Client: The target is a DUF952 domain-containing protein from the Terrabacteria group: MSVATGPAADERVTYLHLVPEPVWRANQREEYFPEAFDREGFIHCTIGDAELIAAANRFYVEDPRSFLVLTLDPARITSPVTIEDPRSVFPHIFGPLNRDAVIGTRRMSRDAGGTFLSIEPAGPMEQ

The starting nanobody, numbered sequentially along its chain, is: EVQLQASGGGLVQAGGSLRLSCAASGSDFFVFIMAWYRQSPGKERELVAKSRIHGTEYADSVKGRFTISNDAAKNTVDLQMNSLKPEDTAVYYCNAGVILYRGRTVKPEEVWGQGTQVTVSS

Computed backbone of the complex, before any changes:
Amino acid sequence: MSVATGPAADERVTYLHLVPEPVWRANQREEYFPEAFDREGFIHCTIGDAELIAAANRFYVEDPRSFLVLTLDPARITSPVTIEDPRSVFPHIFGPLNRDAVIGTRRMSRDAGGTFLSIEPAGPMEQ
Amino acid sequence: EVQLQASGGGLVQAGGSLRLSCAASGSDFFVFIMAWYRQSPGKERELVAKSRIHGTEYADSVKGRFTISNDAAKNTVDLQMNSLKPEDTAVYYCNAGVILYRGRTVKPEEVWGQGTQVTVSS
């Protein structure tokens, strides 16, 4: 049994982070801190789209801003990560998020009432 | 495990200036908030200035006169106090929000330093 480090160390798994678009766009530094970091001292993540959508609807329905979903490569995250929840789907990053850990950005879709519906698929792979 | 040391206090004439410094020391920690509080005899401790990741805040009584600044490389926060008044006389305490890395476990904590006396004479 792994102590304090469920799937957080599995490099095949990606972490997702929900961020208001204005917050992400305003960050031009190499390191990112979410708004709640000043209060909580860590960064909330989820594993899996369904868990992210559920969290968005639980906590952010009343927030009218557009939201982005950051896809993170756990192997690139330089700050310590723990997963202490019983289902091992809520990684917490204890420190700044280095920007090069972000390997993709998707967009949350919402209905007129603010309910989060889906995460836009990744775009074509061509660059 | 993390200790805060405030320094720079002293006696100064009204209208003068002082610079306080607060240094965090210890092993395996990260500081994400530093703040200065003050306490006069018989009064409650009050916030003077706070340096957060997403901004700074000041008590109304010190705005325009005091400036908080930090040096992340040194884990220090300074409070530049200009145009000092007798009402600024107090013990000044630094306070920090820190993340402690205890082997494989991690948690946020609040830490207080010992105070430094500032006395402003008229």

Consultant: All structures and binding effects here are predictions rather than measurements, and may be mistaken.

Client: The first candidate is p.Arg52Lys, in CDR2, where the arginine rests against target Asp38.

Consultant: It outperforms the starting design in silico and becomes the baseline. Lysine keeps that contact and the complementary charge, while binder Pro108 gains target Gly41. Why lysine is preferred is unclear.

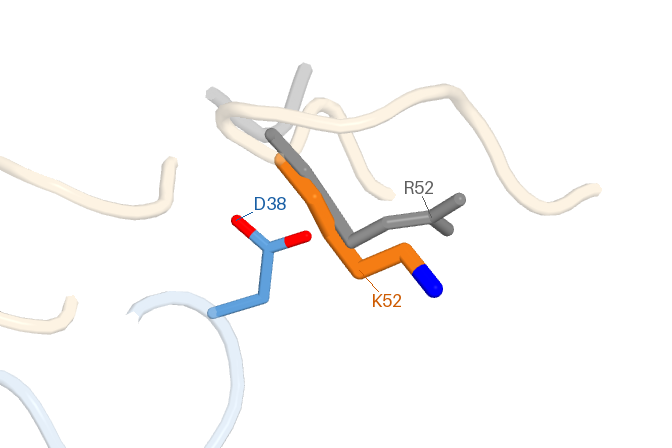
Close-up of p.Arg52Lys beside target Asp38, with the old side chain gray, the new one orange and target residues blue. Throughout, dashed lines are the polar contacts of just the one model drawn; the discussion ignores those that don't recur across predictions.

Client: What about p.Ile99Val/p.Tyr101Arg, in CDR3? Ile99 touches target Phe94; Tyr101 lies against target Pro80 and hydrogen-bonds to Phe94's backbone.

Consultant: The modelled interface deteriorates sharply. Valine still meets Phe94 and arginine Pro80, but the hydrogen bond disappears, which may contribute.

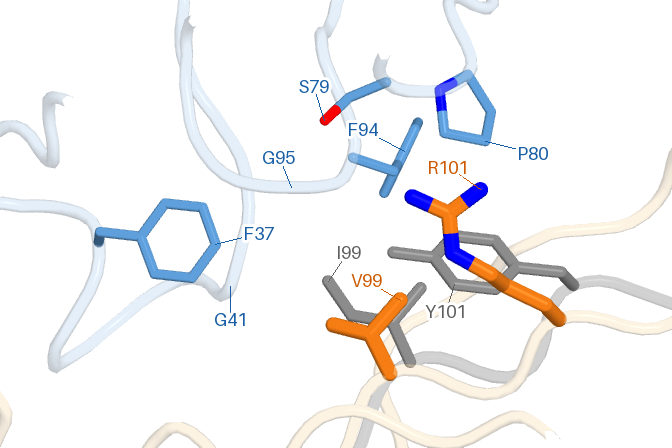
The p.Ile99Val/p.Tyr101Arg pair near target Pro80 and Phe94.

Client: And p.Gly97Arg/p.Val106Pro, also in CDR3? Gly97 has no consistent contact, while Val106 sits on target Thr82 and Phe94.

Consultant: This is expected to be a stronger binder, so both carry forward. Proline keeps valine's partners and may stiffen the loop; arginine grazes target Asp38 and Arg39. Binder Thr105 gains a hydrogen bond to target Glu84, and binder His54 trades one to target Asp38 for one to Pro34's backbone. Neither mutation can be credited alone.

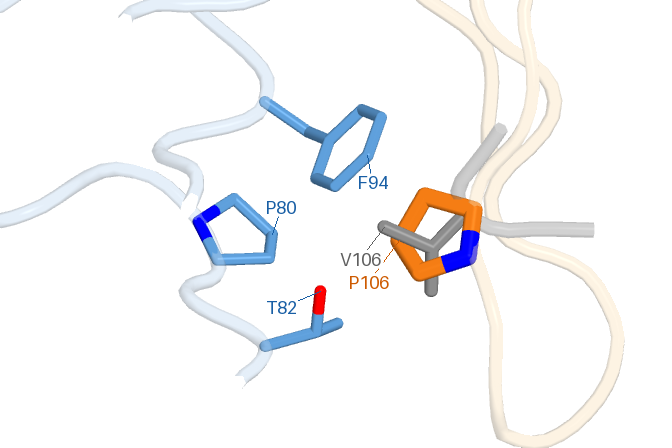
Target Pro80, Thr82 and Phe94 around p.Val106Pro.

Client: Take p.His54Lys, in CDR2. The histidine contacts target Phe33, Pro34, Glu35 and Asp38, with backbone hydrogen bonds involving all but Glu35.

Consultant: It underperforms in silico. Lysine touches only Glu35, so positive charge near these acidic residues apparently cannot replace the ring's packing and hydrogen bonds.

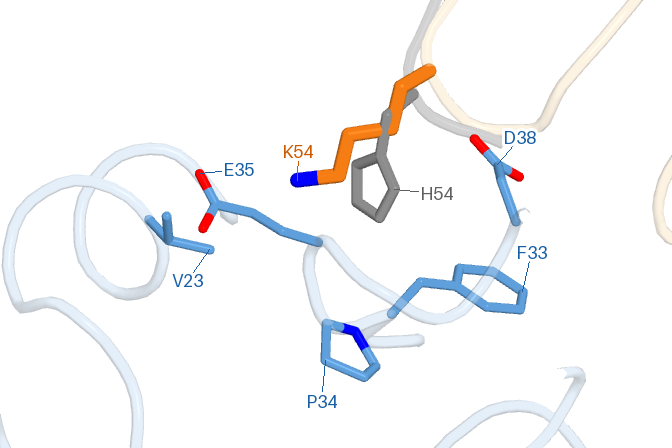
The p.His54Lys mutation beside target Phe33, Pro34, Glu35 and Asp38.

Client: What if that histidine changes through p.His54Met?

Consultant: A weaker binder is expected. Methionine retains target Phe33, Glu35 and Asp38, including its backbone bond to Asp38. It loses the bonds to the Phe33 and Pro34 backbones, suggesting that packing alone is insufficient.

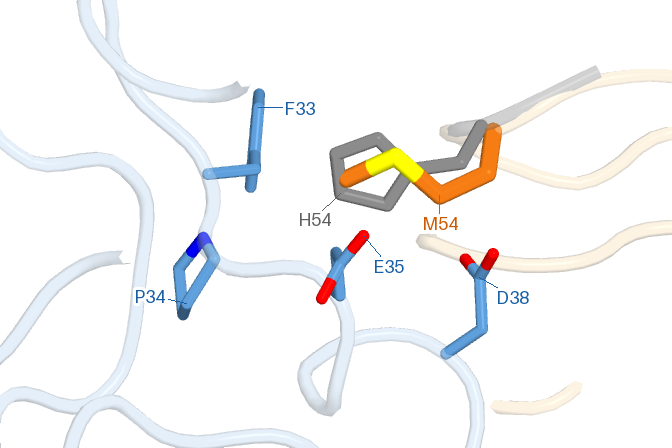
Target Phe33, Glu35 and Asp38 around p.His54Met.

Client: How about p.Phe30Met/p.Lys52Asn? Phe30, in CDR1, nestles against target Phe33, Phe37 and Pro96, and Lys52 meets target Asp38.

Consultant: It underperforms badly in silico. No reliable binding arrangement emerges, so contacts cannot explain it, though an aromatic ring and a complementary charge are both removed.

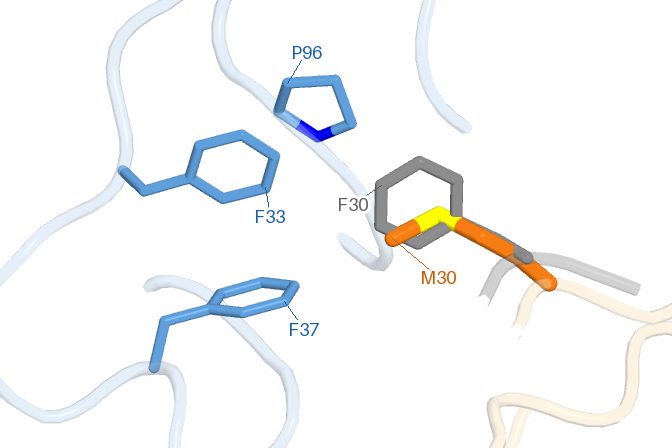
The p.Phe30Met site with target Phe33, Phe37 and Pro96.

Client: Consider p.Ile99Phe/p.Arg104Lys, in CDR3. Ile99 leans on target Phe94; Arg104 has no lasting contact.

Consultant: This is expected to be a much weaker binder, and its placement on the target is uncertain. Phenylalanine might crowd the site, but its effect is not isolated.

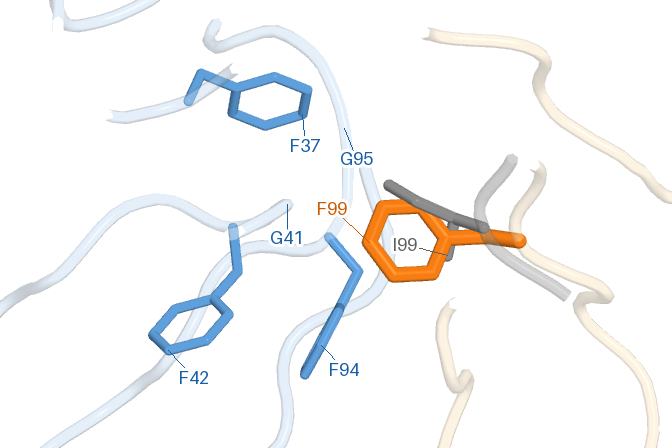
The p.Ile99Phe site near target Phe37, Gly41 and Phe94.

Client: And p.Tyr101Glu/p.Pro106Asp? Tyr101 now lies against both target Pro80 and Phe94, keeping its hydrogen bond; Pro106 covers target Thr82 and Phe94.

Consultant: The modelled interface deteriorates greatly. Glutamate only brushes Pro80, and aspartate sits close to target Glu84, probably repelling it. Binder Thr105 also loses its bond to Glu84.

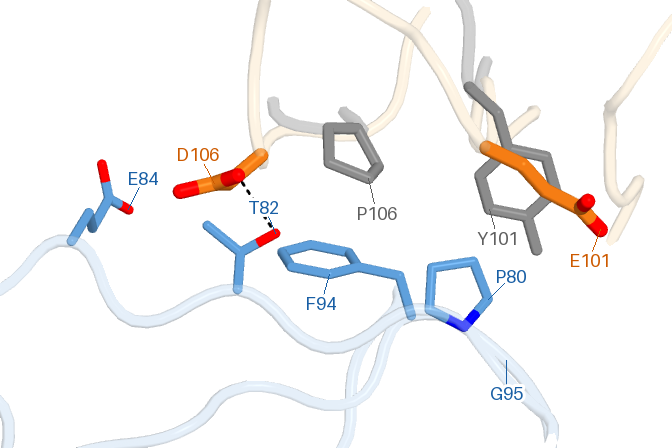
The p.Tyr101Glu/p.Pro106Asp pair near target Pro80, Glu84 and Phe94.

Client: What happens with p.Ile99Ser/p.Tyr101Asp? Both original residues touch target Phe94.

Consultant: In silico, it underperforms by a wide margin. The nanobody shifts: serine hydrogen-bonds to target Gly41's backbone, while aspartate touches target Pro80 and Phe94 without tyrosine's hydrogen bond. Small polar residues seem ill suited to this nonpolar patch.

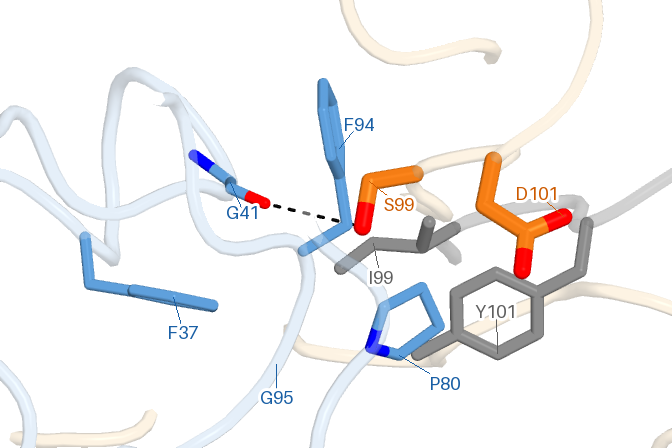
Target Gly41, Pro80 and Phe94 around p.Ile99Ser/p.Tyr101Asp.

Client: Suppose p.Tyr101Ile alone replaces the tyrosine that spans target Pro80 and Phe94.

Consultant: The modelled interface deteriorates. Isoleucine hardly reaches Pro80 and loses Phe94, and binder Thr105's bond to target Glu84 goes. Hydrophobicity alone appears inadequate.

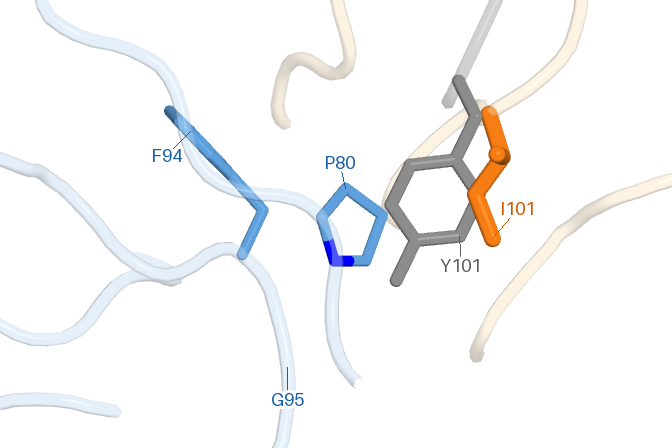
The p.Tyr101Ile mutation near target Pro80 and Phe94.

Client: And p.Tyr101Pro, replacing that same tyrosine?

Consultant: It is expected to be a weaker binder. Proline rests on target Pro80, but probably lacks the reach for Phe94, and has no hydrogen-bond donor.

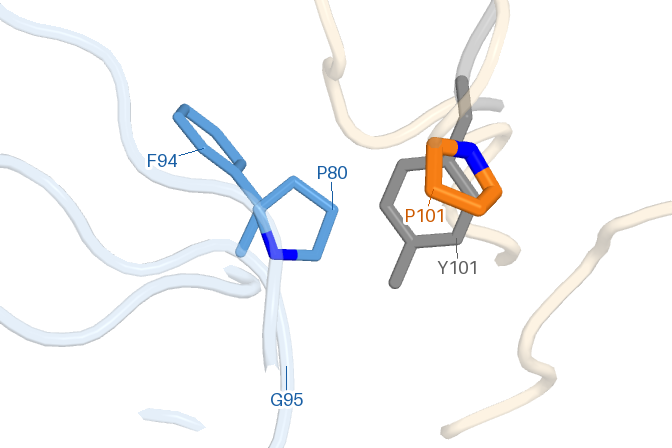
Target Pro80 and Phe94 beside p.Tyr101Pro.

Client: What does p.Tyr101Trp do at that Pro80 and Phe94 patch?

Consultant: Tryptophan underperforms in silico. It keeps only target Pro80, and binder Thr105's bond to target Glu84 is lost. Its larger ring presumably places its donor differently from tyrosine's hydroxyl.

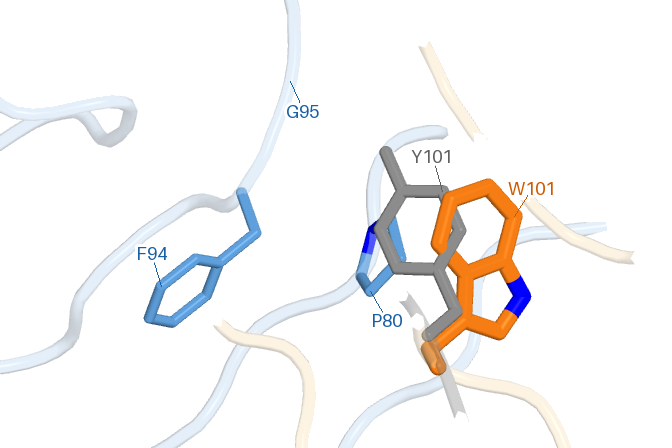
The p.Tyr101Trp mutation beside target Pro80 and Phe94.

Client: In CDR1, take p.Phe30Leu/p.Ile33Trp. Phe30 contacts target Phe33, Phe37 and Pro96; binder Ile33 touches target Asp38.

Consultant: Here the modelled interface deteriorates. Tryptophan keeps Asp38 and adds a hydrogen bond to its backbone, but leucine merely skims target Phe37, Gly95 and Pro96. Lost aromatic packing may outweigh the new bond.

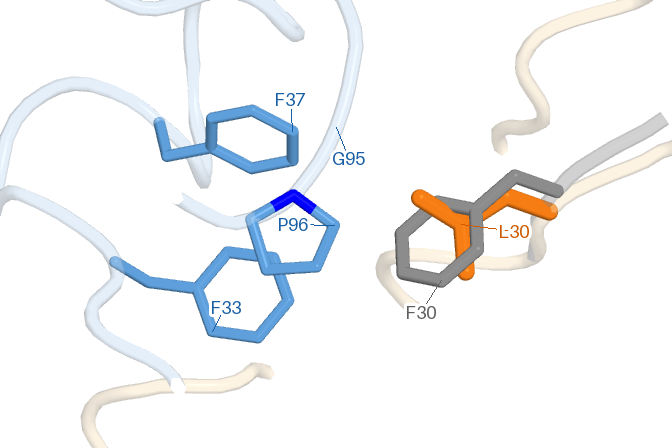
Target Phe33, Phe37 and Pro96 around p.Phe30Leu.

Client: What about p.Phe30Tyr/p.Phe32Tyr? Alongside Phe30's aromatic patch, CDR1's Phe32 lies on target Phe37, Asp38 and Gly41.

Consultant: The modelled interface is essentially unchanged, and the baseline stays. Tyr32 keeps all three partners, while Tyr30 keeps target Phe33 and Pro96 but loses Phe37. Similar rings appear tolerated, with no evident benefit from the hydroxyls.

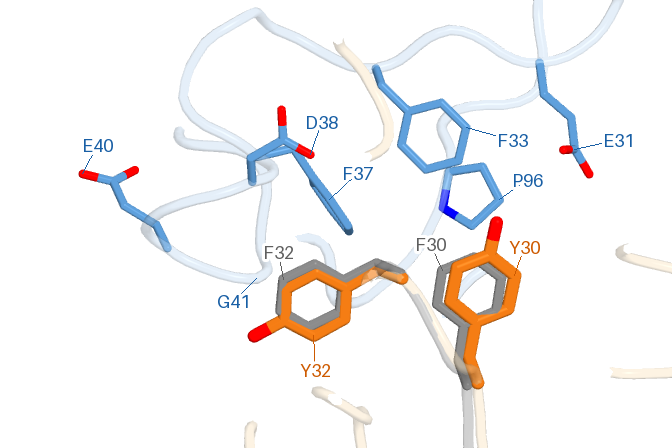
The p.Phe30Tyr/p.Phe32Tyr pair near target Phe33, Phe37, Asp38 and Pro96.

Client: And p.Phe30Trp/p.Phe32Asn, replacing those two rings on target Phe37?

Consultant: A far weaker binder is expected. Tryptophan leaves target Phe33 and contacts Phe37, Phe94, Gly95 and Pro96, while asparagine only grazes the old partners at its position. Binder Tyr101 loses its hydrogen bond too, suggesting the disturbance spreads to CDR3.

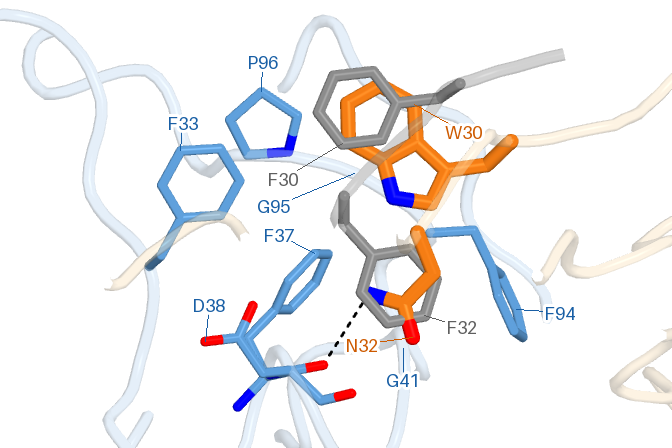
Target Phe33, Phe37, Asp38 and Phe94 around p.Phe30Trp/p.Phe32Asn.

Client: Consider p.Phe30Met/p.Tyr101Asn. Phe30 meets target Phe33, Phe37 and Pro96; Tyr101 meets target Pro80 and Phe94.

Consultant: The pair underperforms in silico. Methionine retains only Phe37, and asparagine scarcely touches Pro80. Reduced ring packing at either site could be responsible.

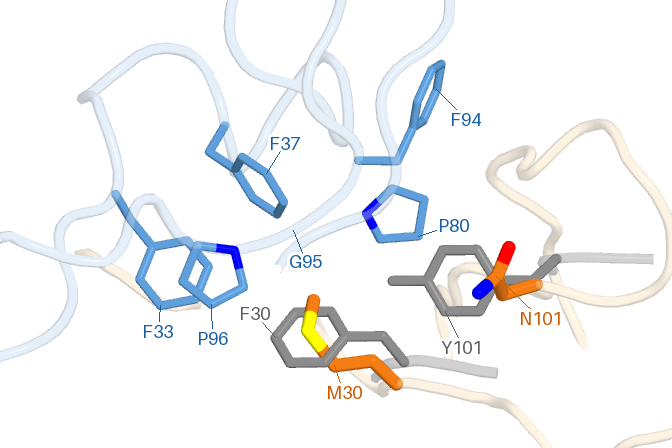
The p.Phe30Met/p.Tyr101Asn pair near target Phe37, Pro80 and Phe94.

Client: What about p.Tyr101Phe, at the tyrosine bonded to target Phe94's backbone?

Consultant: The modelled interface deteriorates. Phenylalanine keeps target Pro80 but loses both the bond and the packing with Phe94, and binder Pro108 leaves target Gly41. Since only the hydroxyl is removed, it probably anchors the ring.

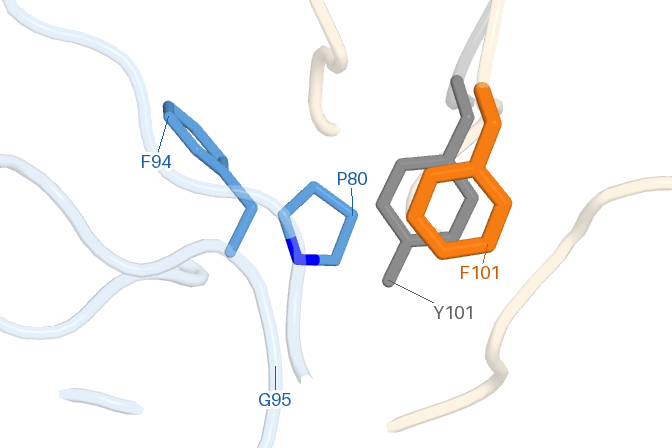
Target Pro80 and Phe94 beside p.Tyr101Phe.

Client: And p.Ile33Gly/p.Thr105Ser? Binder Ile33 touches target Asp38, and Thr105, in CDR3, hydrogen-bonds to target Glu84.

Consultant: It outperforms the baseline in silico, and both are kept. Glycine makes no stable contact, while serine preserves the Glu84 bond. Binder His54 regains its additional bond to Asp38 in place of the one to target Pro34, and binder Pro108 gains target Glu40. Removing bulk may let the loops settle, though the two effects cannot be separated.

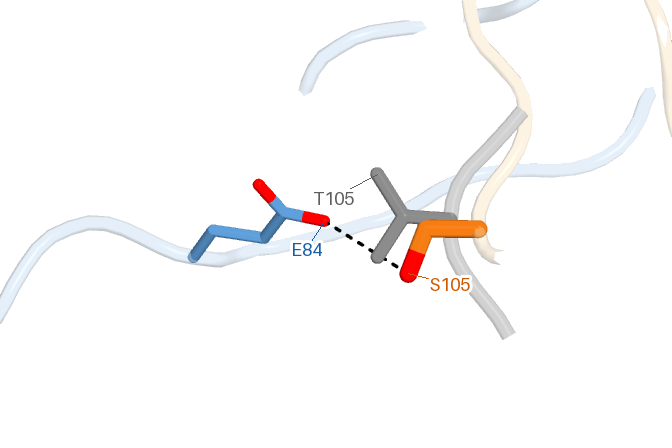
The p.Thr105Ser mutation beside target Glu84.

Client: Which design is best overall?

Consultant: That one, carrying p.Ile33Gly/p.Arg52Lys/p.Gly97Arg/p.Thr105Ser/p.Val106Pro. It is expected to be a much stronger binder than the start, with a confidently modelled interface: EVQLQASGGGLVQAGGSLRLSCAASGSDFFVFGMAWYRQSPGKERELVAKSKIHGTEYADSVKGRFTISNDAAKNTVDLQMNSLKPEDTAVYYCNARVILYRGRSPKPEEVWGQGTQVTVSS

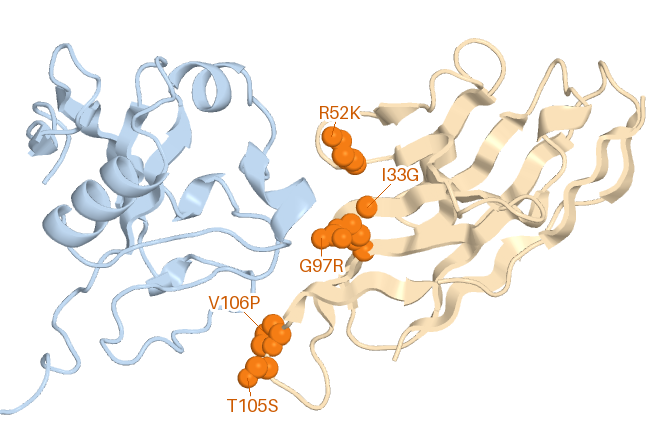
The final complex, with the target pale blue, the binder pale orange and side chains differing from the start as orange spheres.

Client: So what does this target want from a binder?

Consultant: The predictions favor rings of phenylalanine's size at binder positions 30 and 32, covering target Phe33, Phe37 and Pro96, with tyrosines tolerated. Around target Asp38 they favor Lys52, the backbone hydrogen bond from Ile53, and His54, which combines packing with hydrogen bonding.

Against target Phe94 they favor nonpolar Ile99, Pro106 and Pro108, and especially Tyr101, whose ring and hydroxyl no tested replacement matches. A small hydroxyl side chain at 105 serves target Glu84. Gly33 and Arg97, which ends up bonded to target Arg39's backbone, belong to favored pairs but are untested alone.

The predictions argue against replacing His54 or Tyr101, and against combinations that strip the CDR1 rings, put small polar residues at 99 and 101, or bring negative charge close to target Glu84.